Substitutions in a nanobody designed against a Bacillus HicB family antitoxin

The target is a HicB family antitoxin of a type II toxin-antitoxin system from Bacillus.

Target sequence: MAKYFNNKDLKRINRFSLSYMYPVIFDYNNDGILVFFPDLPGVFTYGHDEEHSFFNAREALGLHLFGLEQDQESIPLPSRLYEIKLKSNQATSLVDVDMSLIRNQAKSLIY

Starting nanobody, numbered sequentially: EVQLVESGGGLVQPGGSLRLSCAASGFTISDAAMAWFRQAPGKEREGVSGILIRGGITYYADSVKGRFTISSDNAKNTVYLQMNSLRPEDTAVYYCARGLGNSIDFFRERAMDYWGKGTLVTVSS

Computed backbone of the complex, before any changes:
């Protein structure tokens, strides 16, 4: 189960959060990059290079967080970059997502 | 039209094995994120396993890790779930799903854009 914000964090996020920022791990493999989030277990995507991977990571993050908002679930606190332990074939980055765009697209694309 | 058709379900004794198939049409799975979910009677649908097919990269729920293996055959446009050491608690309808934007989200089934109709697996004496 993912980490949860407390009620104060949820209220702050719901009222003023236009964006979120979470660390992502890029796991480099023969055919591409596995992308997953330390704070969002069970969410992953892939890309064939870093630009594609970053773009897909942002999309996956936004869809996941939108689902949490719609279901009124707690949004996990992001880990700090220095806390993330990496294997030799891994790198980390911060990924931000603009939730206004996701919420607008959800009205027309995600049912 | 995208379709996902599951097969291979049935009745099996505890400790037995089954292999589920998910035949995809209307798209090529080679760039897709594909997943298996299951729903036991009276429970919410839960993620079982997923595969990012281009890289052969797999993920498993803790409850099935070591017992289930997800794989694909791109030439047949089909994803498989090999289920070994089956237990009564594995009894469920198993669904194949395609991930939105080449992503898998085991906790957000709404991130899946197409679903099969399911295949029933019953593990019982």
């Amino acid at each position: 189960m993912a980490k949860y914000f407390n009620n104060k964090d949820l209220k702050r996020i719901n009222r003023f959060s236009l964006s979120y920022m979470y660390p992502v791990i890029f796991d480099y493999n023969n055919d591409g990059i596995l992308v997953f989030f330390p704070d969002l277990p069970g969410v992953f995507t892939y890309g064939h290079d870093e630009e594609h991977s970053f773009f897909n990571a942002r999309e996956a993050l936004g869809l996941h967080l939108f689902g949490l908002e719609q279901d009124q679930e707690s949004i996990p606190l992001p880990s700090r970059l220095y806390e993330i332990k990496l294997k030799s074939n891994q790198a980390t980055s911060l990924v931000d997502v603009d939730m206004s765009l996701i919420r607008n697209q959800a009205k027309s694309l995600i049912y | 039209e995208v379709q996902l058709v599951e097969s291979g379900g049935g009745l099996v004794q505890p400790g037995g094995s089954l292999r589920l198939s998910c035949a995809a049409s209307g798209f090529t799975i080679s760039d897709a994120a594909m997943a298996w979910f299951r729903q036991a009677p009276g429970k919410e649908r839960e993620g079982v396993s997923g595969i990012l097919i281009r890289g052969g990269i797999t993920y498993y729920a803790d409850s099935v890790k070591g017992r289930f293996t997800i794989s694909s055959d791109n030439a047949k446009n089909t994803v498989y779930l090999q289920m070994n050491s089956l237990r009564p608690e594995d009894t469920a309808v198993y669904y194949c799903a395609r991930g939105l934007g080449n992503s898998i989200d085991f906790f957000r089934e709404r991130a899946m854009d197409y679903w099969g109709k399911g295949t029933l697996v019953t593990v019982s004496s």

Structures and effects on binding are a prediction model's estimates, presumably reasonable but not measured.

The first mutant, p.Gly101Phe in CDR3, scores about the same as the parent sequence, initially the starting nanobody. Glycine only grazes target Thr45 and Glu59, whereas phenylalanine lies against Glu59 and hydrogen-bonds to Thr45 through its backbone. Losses elsewhere, including the bond from binder Ser103 to Thr45, may offset these gains.

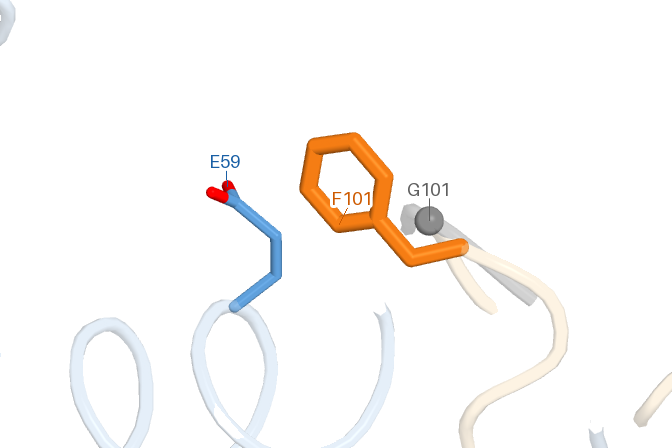
Substitution p.Gly101Phe near target Glu59, with the old side chain gray, the new one orange and target residues blue. Here and below, any dashes link polar atoms that lie close in one sampled model; the text counts only contacts that most of the models share.

Combining p.Asn102His and p.Phe106Tyr in CDR3 leaves predicted binding essentially unchanged. Histidine keeps the backbone bond to target Thr45 and trades contact with Tyr46 for contact with Asn56 and hydrogen bonding to Glu59. Tyrosine reaches target Phe44 but lacks the backbone bond that phenylalanine makes with Gly42.

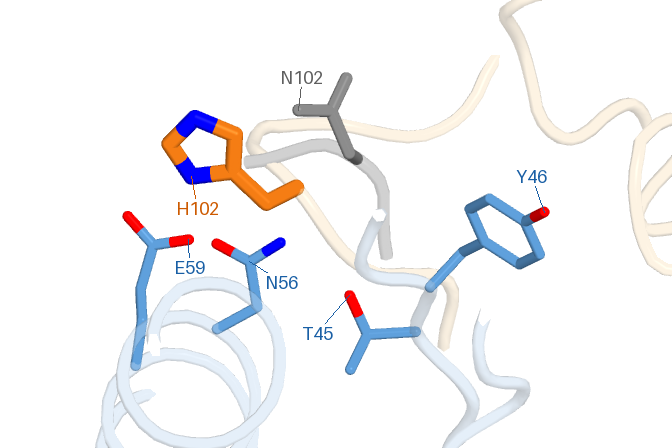
Substitution p.Asn102His with target Thr45, Tyr46, Asn56 and Glu59.

The CDR3 mutant p.Leu100Glu is level with the parent sequence by the score. Leucine only brushes target Leu63 and Ile110, and glutamate finds no stable partner, so the added charge probably disturbs little.

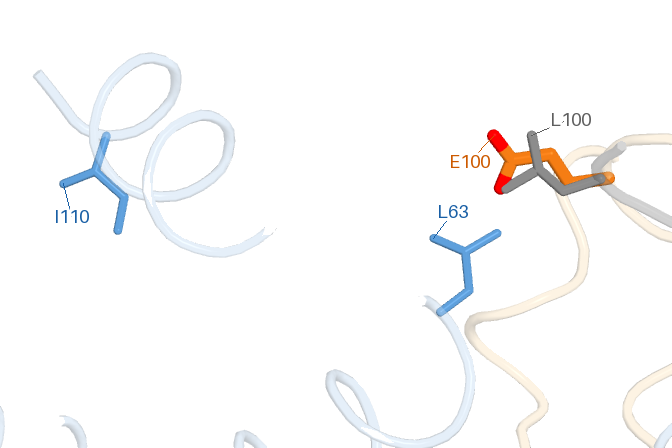
Substitution p.Leu100Glu with target Leu63 and Ile110.

No appreciable change in affinity is expected from p.Asn102Thr. Threonine gives up asparagine's contact with target Tyr46 but preserves the bond to Thr45. That bond comes from the binder's backbone, which may explain the tolerance for different side chains.

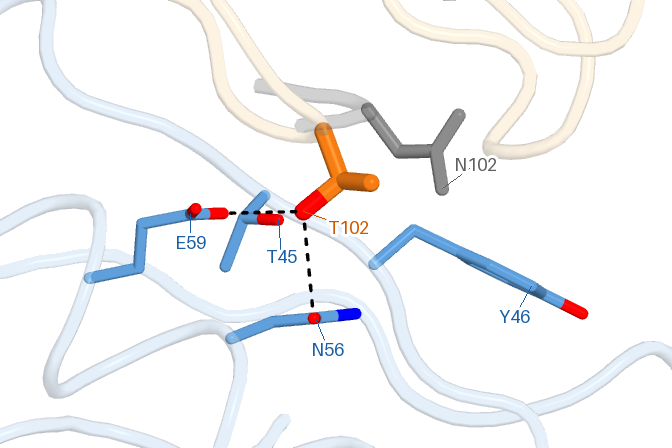
Substitution p.Asn102Thr with target Thr45, Tyr46, Asn56 and Glu59.

With p.Asp105Asn in CDR3, predicted binding is much as before. Both residues touch target Val43 and His64 and hydrogen-bond to His64, suggesting that the negative charge is dispensable.

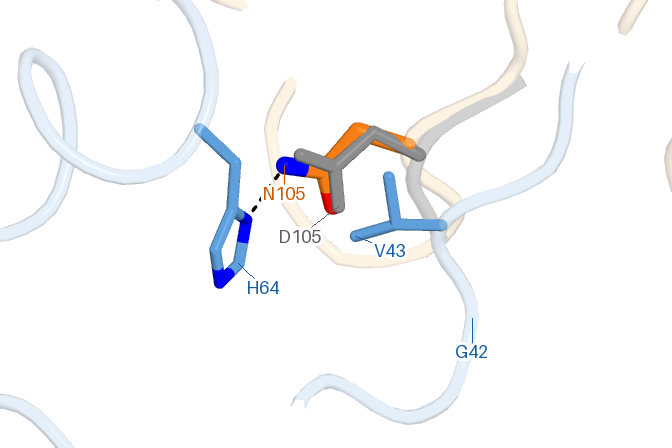
Substitution p.Asp105Asn with target Gly42, Val43 and His64.

The CDR3 substitution p.Ile104Val is neutral by the score. Valine is a methylene smaller than isoleucine but makes the same backbone-to-backbone hydrogen bond with target Phe44, so the removed carbon appears to contribute little.

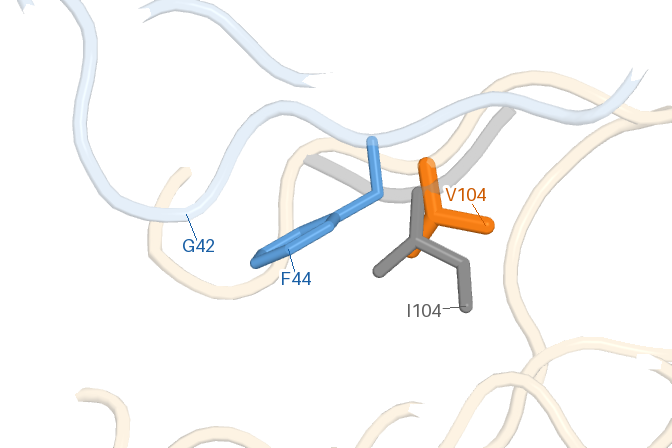
Substitution p.Ile104Val with target Gly42 and Phe44.

In CDR2, p.Ile57Thr is expected to leave affinity about where it is. Threonine, branched like isoleucine but smaller and more polar, still rests against target Leu34, so a fully hydrophobic side chain seems unnecessary.

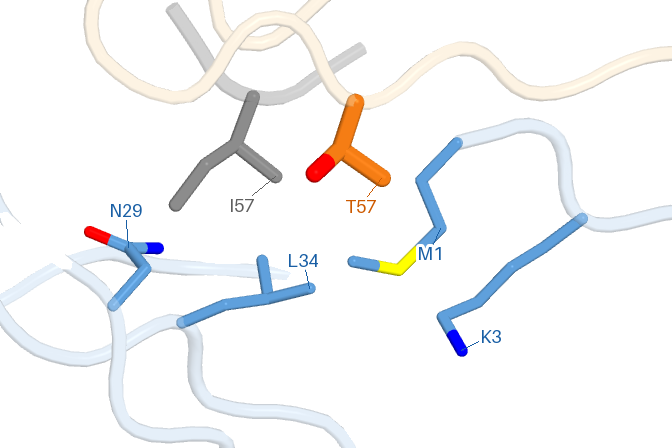
Substitution p.Ile57Thr with target Met1, Lys3, Asn29 and Leu34.

The mutant p.Ile104Thr also scores on a par with the parent sequence. Threonine retains the backbone pairing with target Phe44 and adds packing against it, while binder Ser103 loses its bond to target Thr45 and binder Arg108 loses contact with target Leu68. None of the substitutions so far is retained.

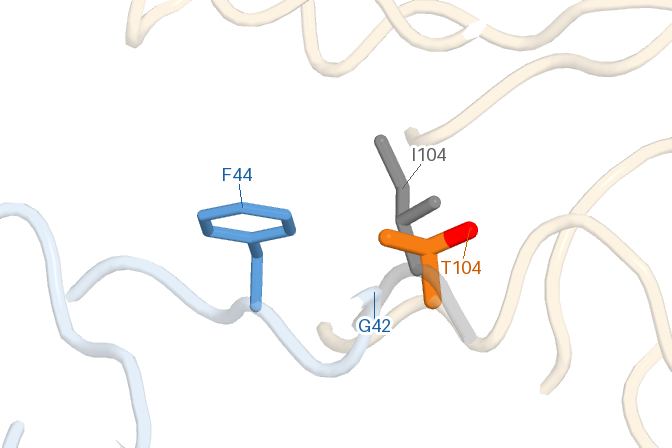
Substitution p.Ile104Thr with target Gly42 and Phe44.

With p.Ile104Leu, predicted binding is much stronger, and this mutant becomes the parent sequence. Leucine keeps the backbone bond and also nestles against target Phe44, with no contacts lost elsewhere. Threonine reaches Phe44 too, so that contact alone does not explain the gain. Isoleucine, valine and threonine all branch at the beta carbon, whereas leucine branches farther out and may fit beside the aromatic ring with less crowding near the backbone.

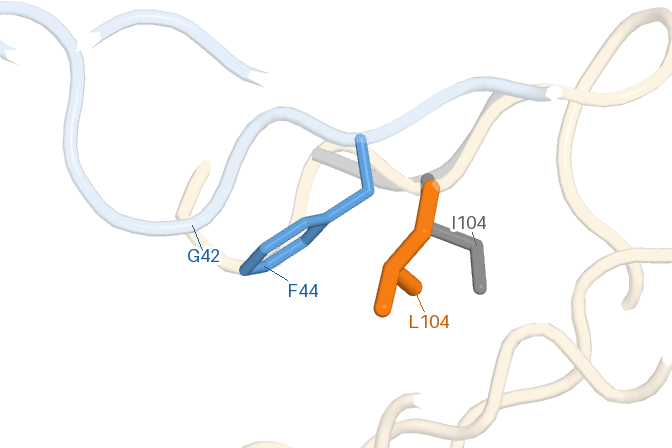
Substitution p.Ile104Leu with target Gly42 and Phe44.

The CDR2 substitution p.Tyr59Trp is expected to reduce affinity and is discarded. Tyrosine touches target Gly42 and Phe44, but tryptophan touches only Phe44, and binder Leu104 loses its packing against that residue. The larger ring may crowd this shared surface.

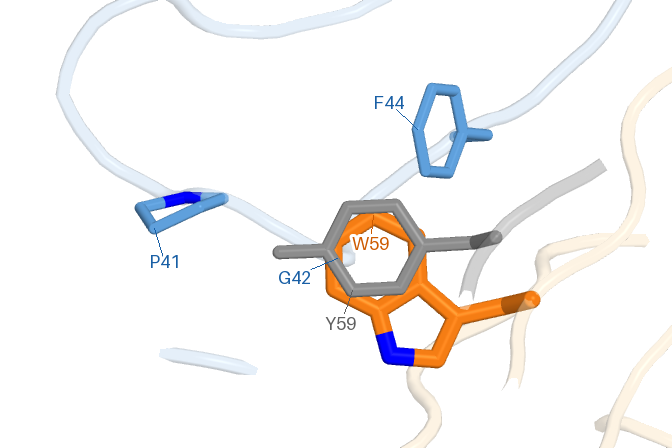
Substitution p.Tyr59Trp with target Pro41, Gly42 and Phe44.

A mutant carrying p.Gly55Asn in CDR2 and p.Arg110Ala in CDR3 is far inferior by the score and is dropped. Asparagine meets target Leu34, which glycine hardly reaches, while alanine forfeits arginine's salt bridge with target Asp71 and puts nothing in its place. Either that loss or the replacement of a flexible loop glycine could be responsible.

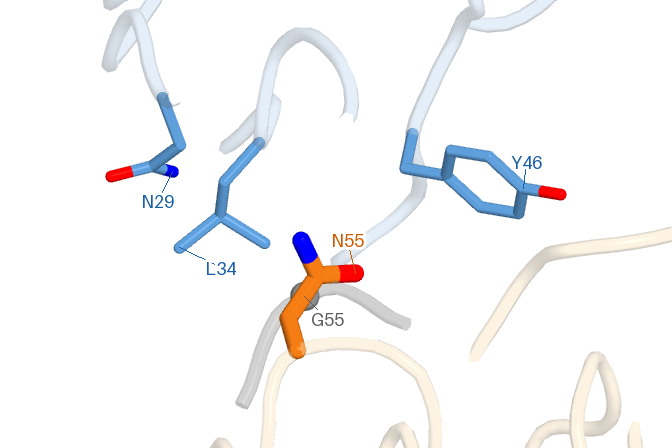
Substitution p.Gly55Asn with target Asn29, Leu34 and Tyr46.

Together, p.Ile57Val and p.Phe106Asn make little difference to predicted binding, and the parent sequence stands. Valine preserves the contacts with target Leu34 and Phe44. Asparagine, like phenylalanine, touches target Gly42 and bonds to its backbone, so an aromatic ring seems unnecessary at binder position 106.

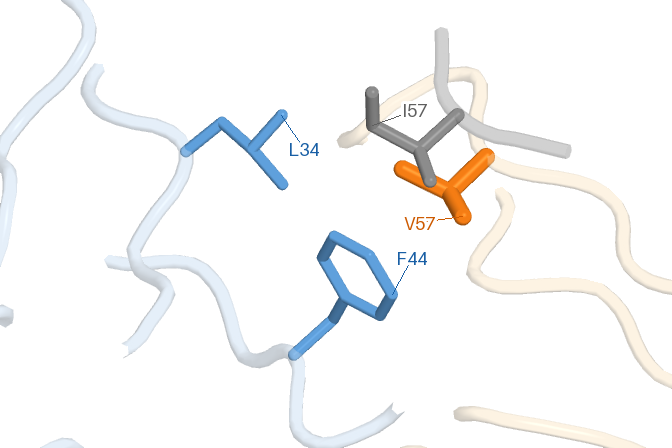
Substitution p.Ile57Val with target Leu34 and Phe44.

The pair p.Tyr59Glu and p.Arg110Tyr roughly matches the parent sequence by the score and is not kept. Glutamate retains contact with target Phe44 but not Gly42. Tyrosine exchanges the Asp71 salt bridge for packing along target Phe66, Gly67 and Gln70. The bridge therefore appears replaceable, perhaps provided that the new side chain still covers this part of the target.

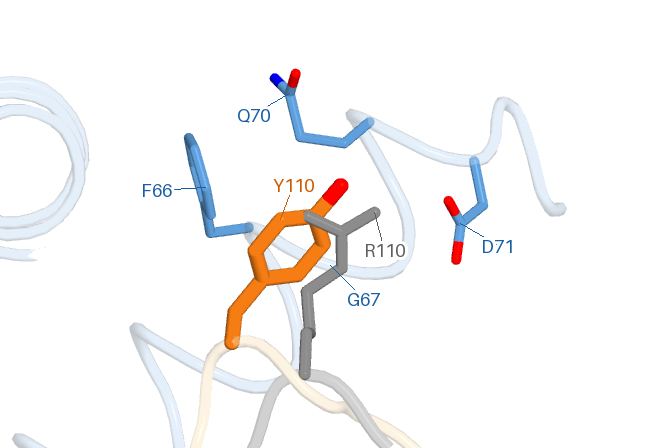
Substitution p.Arg110Tyr with target Phe66, Gly67, Gln70 and Asp71.

Predicted binding is much weaker with p.Gly55Tyr and p.Leu104Phe, and both are discarded. The mutant cannot be placed reliably on the target, so its contacts offer no explanation. Phenylalanine might be too bulky for leucine's place beside target Phe44. However, both mutants that replace binder Gly55 fare poorly, so the loss of glycine is also a plausible cause.

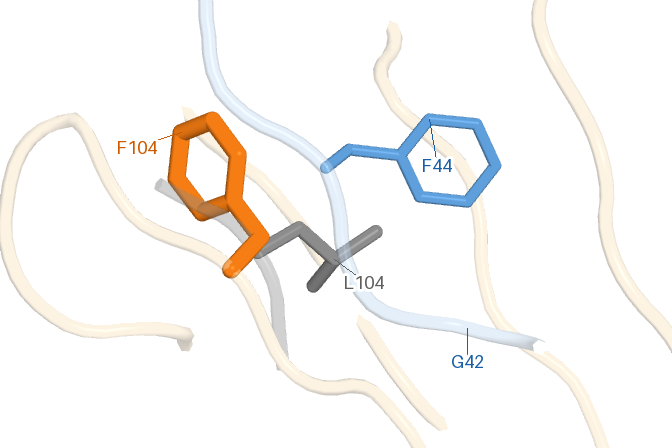
Substitution p.Leu104Phe with target Gly42 and Phe44.

The combination of p.Gly101His and p.Phe106Gly is expected to enhance affinity and becomes the parent sequence. Where glycine has no steady contact, histidine lies against target Glu59 and makes a backbone bond to Thr45. Glycine at binder position 106 keeps the backbone bond to target Gly42 without a side chain. Binder Arg110 gains contact with target Leu63 and Gly67, while binder Tyr59 and Leu104 lose packing against target Phe44. Neither substitution can be credited alone, and the similar contacts of p.Gly101Phe bring no gain in the starting nanobody.

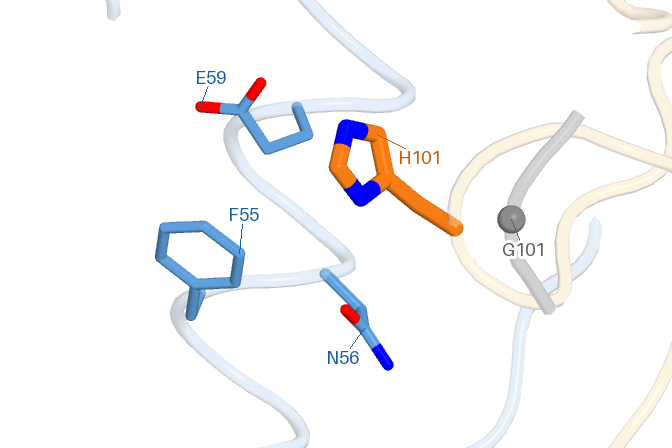
Substitution p.Gly101His with target Phe55, Asn56 and Glu59.

The mutant p.Asp105His is superior by the score and is carried forward. Aspartate here engages only target His64, whereas histidine keeps that hydrogen bond and extends across Ala60 and Leu63 in the same helix. Since asparagine makes no difference in the starting nanobody, the gain probably reflects the ring's wider coverage more than the removal of charge. Binder Arg108 also gains a bond to the backbone of target Gly67, although binder His101 loses its hold on target Thr45 and Glu59.

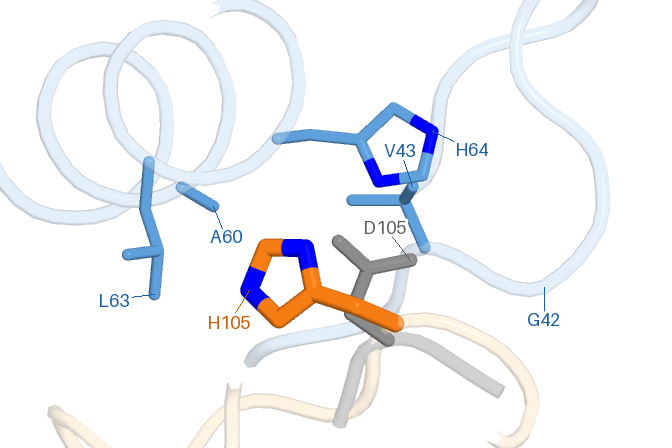
Substitution p.Asp105His with target Gly42, Val43, Ala60, Leu63 and His64.

In CDR3, p.Ser103Asp is expected to reduce affinity sharply and is not kept. Serine sits in light contact with target Phe44, Thr45, Ala60 and Leu63, and the mutant yields no dependable binding arrangement. A larger, charged side chain may be hard to bury in this mostly nonpolar space, although no modelled contacts confirm it.

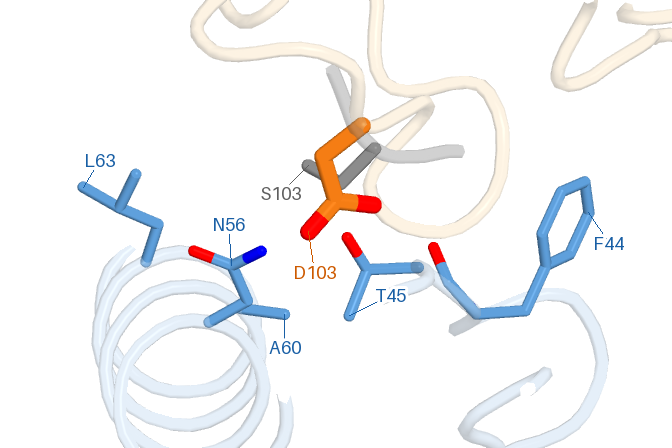
Substitution p.Ser103Asp with target Phe44, Thr45, Asn56, Ala60 and Leu63.

With p.Arg54Ile in CDR2 and p.His101Lys in CDR3, predicted binding stays about the same, as does the parent sequence. Isoleucine takes over arginine's contact with target Tyr46, suggesting that nonpolar packing suffices there. Lysine lies against target Glu59 and Leu63, which histidine now only skims, but makes no salt bridge.

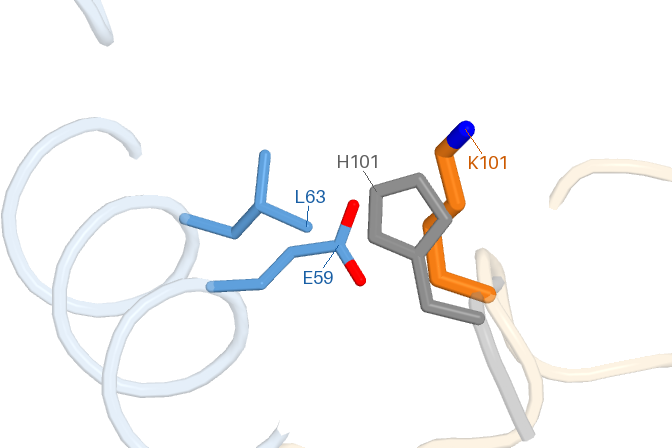
Substitution p.His101Lys with target Glu59 and Leu63.

The best design overall carries p.Gly101His, p.Ile104Leu, p.Asp105His and p.Phe106Gly, all in CDR3. It is far superior to the starting nanobody by the score, and its interface is predicted with confidence.

Final sequence: EVQLVESGGGLVQPGGSLRLSCAASGFTISDAAMAWFRQAPGKEREGVSGILIRGGITYYADSVKGRFTISSDNAKNTVYLQMNSLRPEDTAVYYCARGLHNSLHGFRERAMDYWGKGTLVTVSS

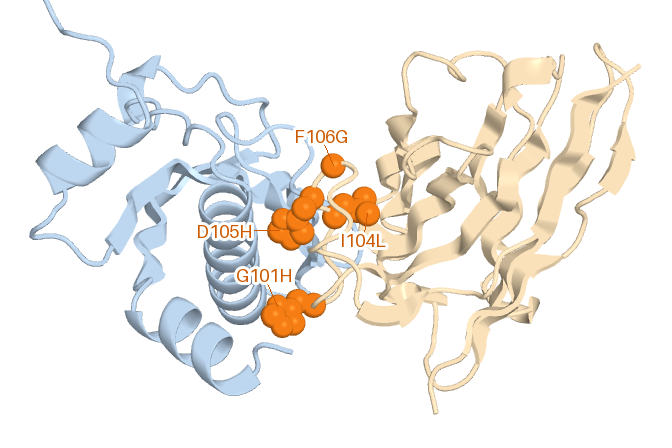
The final complex, with the target pale blue, the binder pale orange and side chains that differ from the start as orange spheres.

The predictions favor a CDR3 whose backbone, at binder positions 102, 104 and 106, hydrogen-bonds to target Thr45, Phe44 and Gly42, respectively. Positions 102 and 106 accept varied side chains, while leucine is preferred at 104 over beta-branched residues. Along the target helix, the predictions favor histidine at binder position 105, which combines a hydrogen bond to His64 with coverage of Ala60 and Leu63. Binder Arg108, never varied, forms salt bridges with target Asp71 and Glu73, and binder position 110 appears to suit a large residue, either arginine pairing with Asp71 or tyrosine lying along the helix. In CDR2, binder positions 52, 54, 57 and 59 cover target Leu34 and Phe44 to Tyr46, where modest nonpolar contact seems sufficient.

The predictions argue against aspartate in place of the small binder Ser103 and against tryptophan at position 59. Replacing binder Gly55, trimming position 110 to alanine and placing phenylalanine at 104 also warrant caution, although each is seen only alongside another substitution.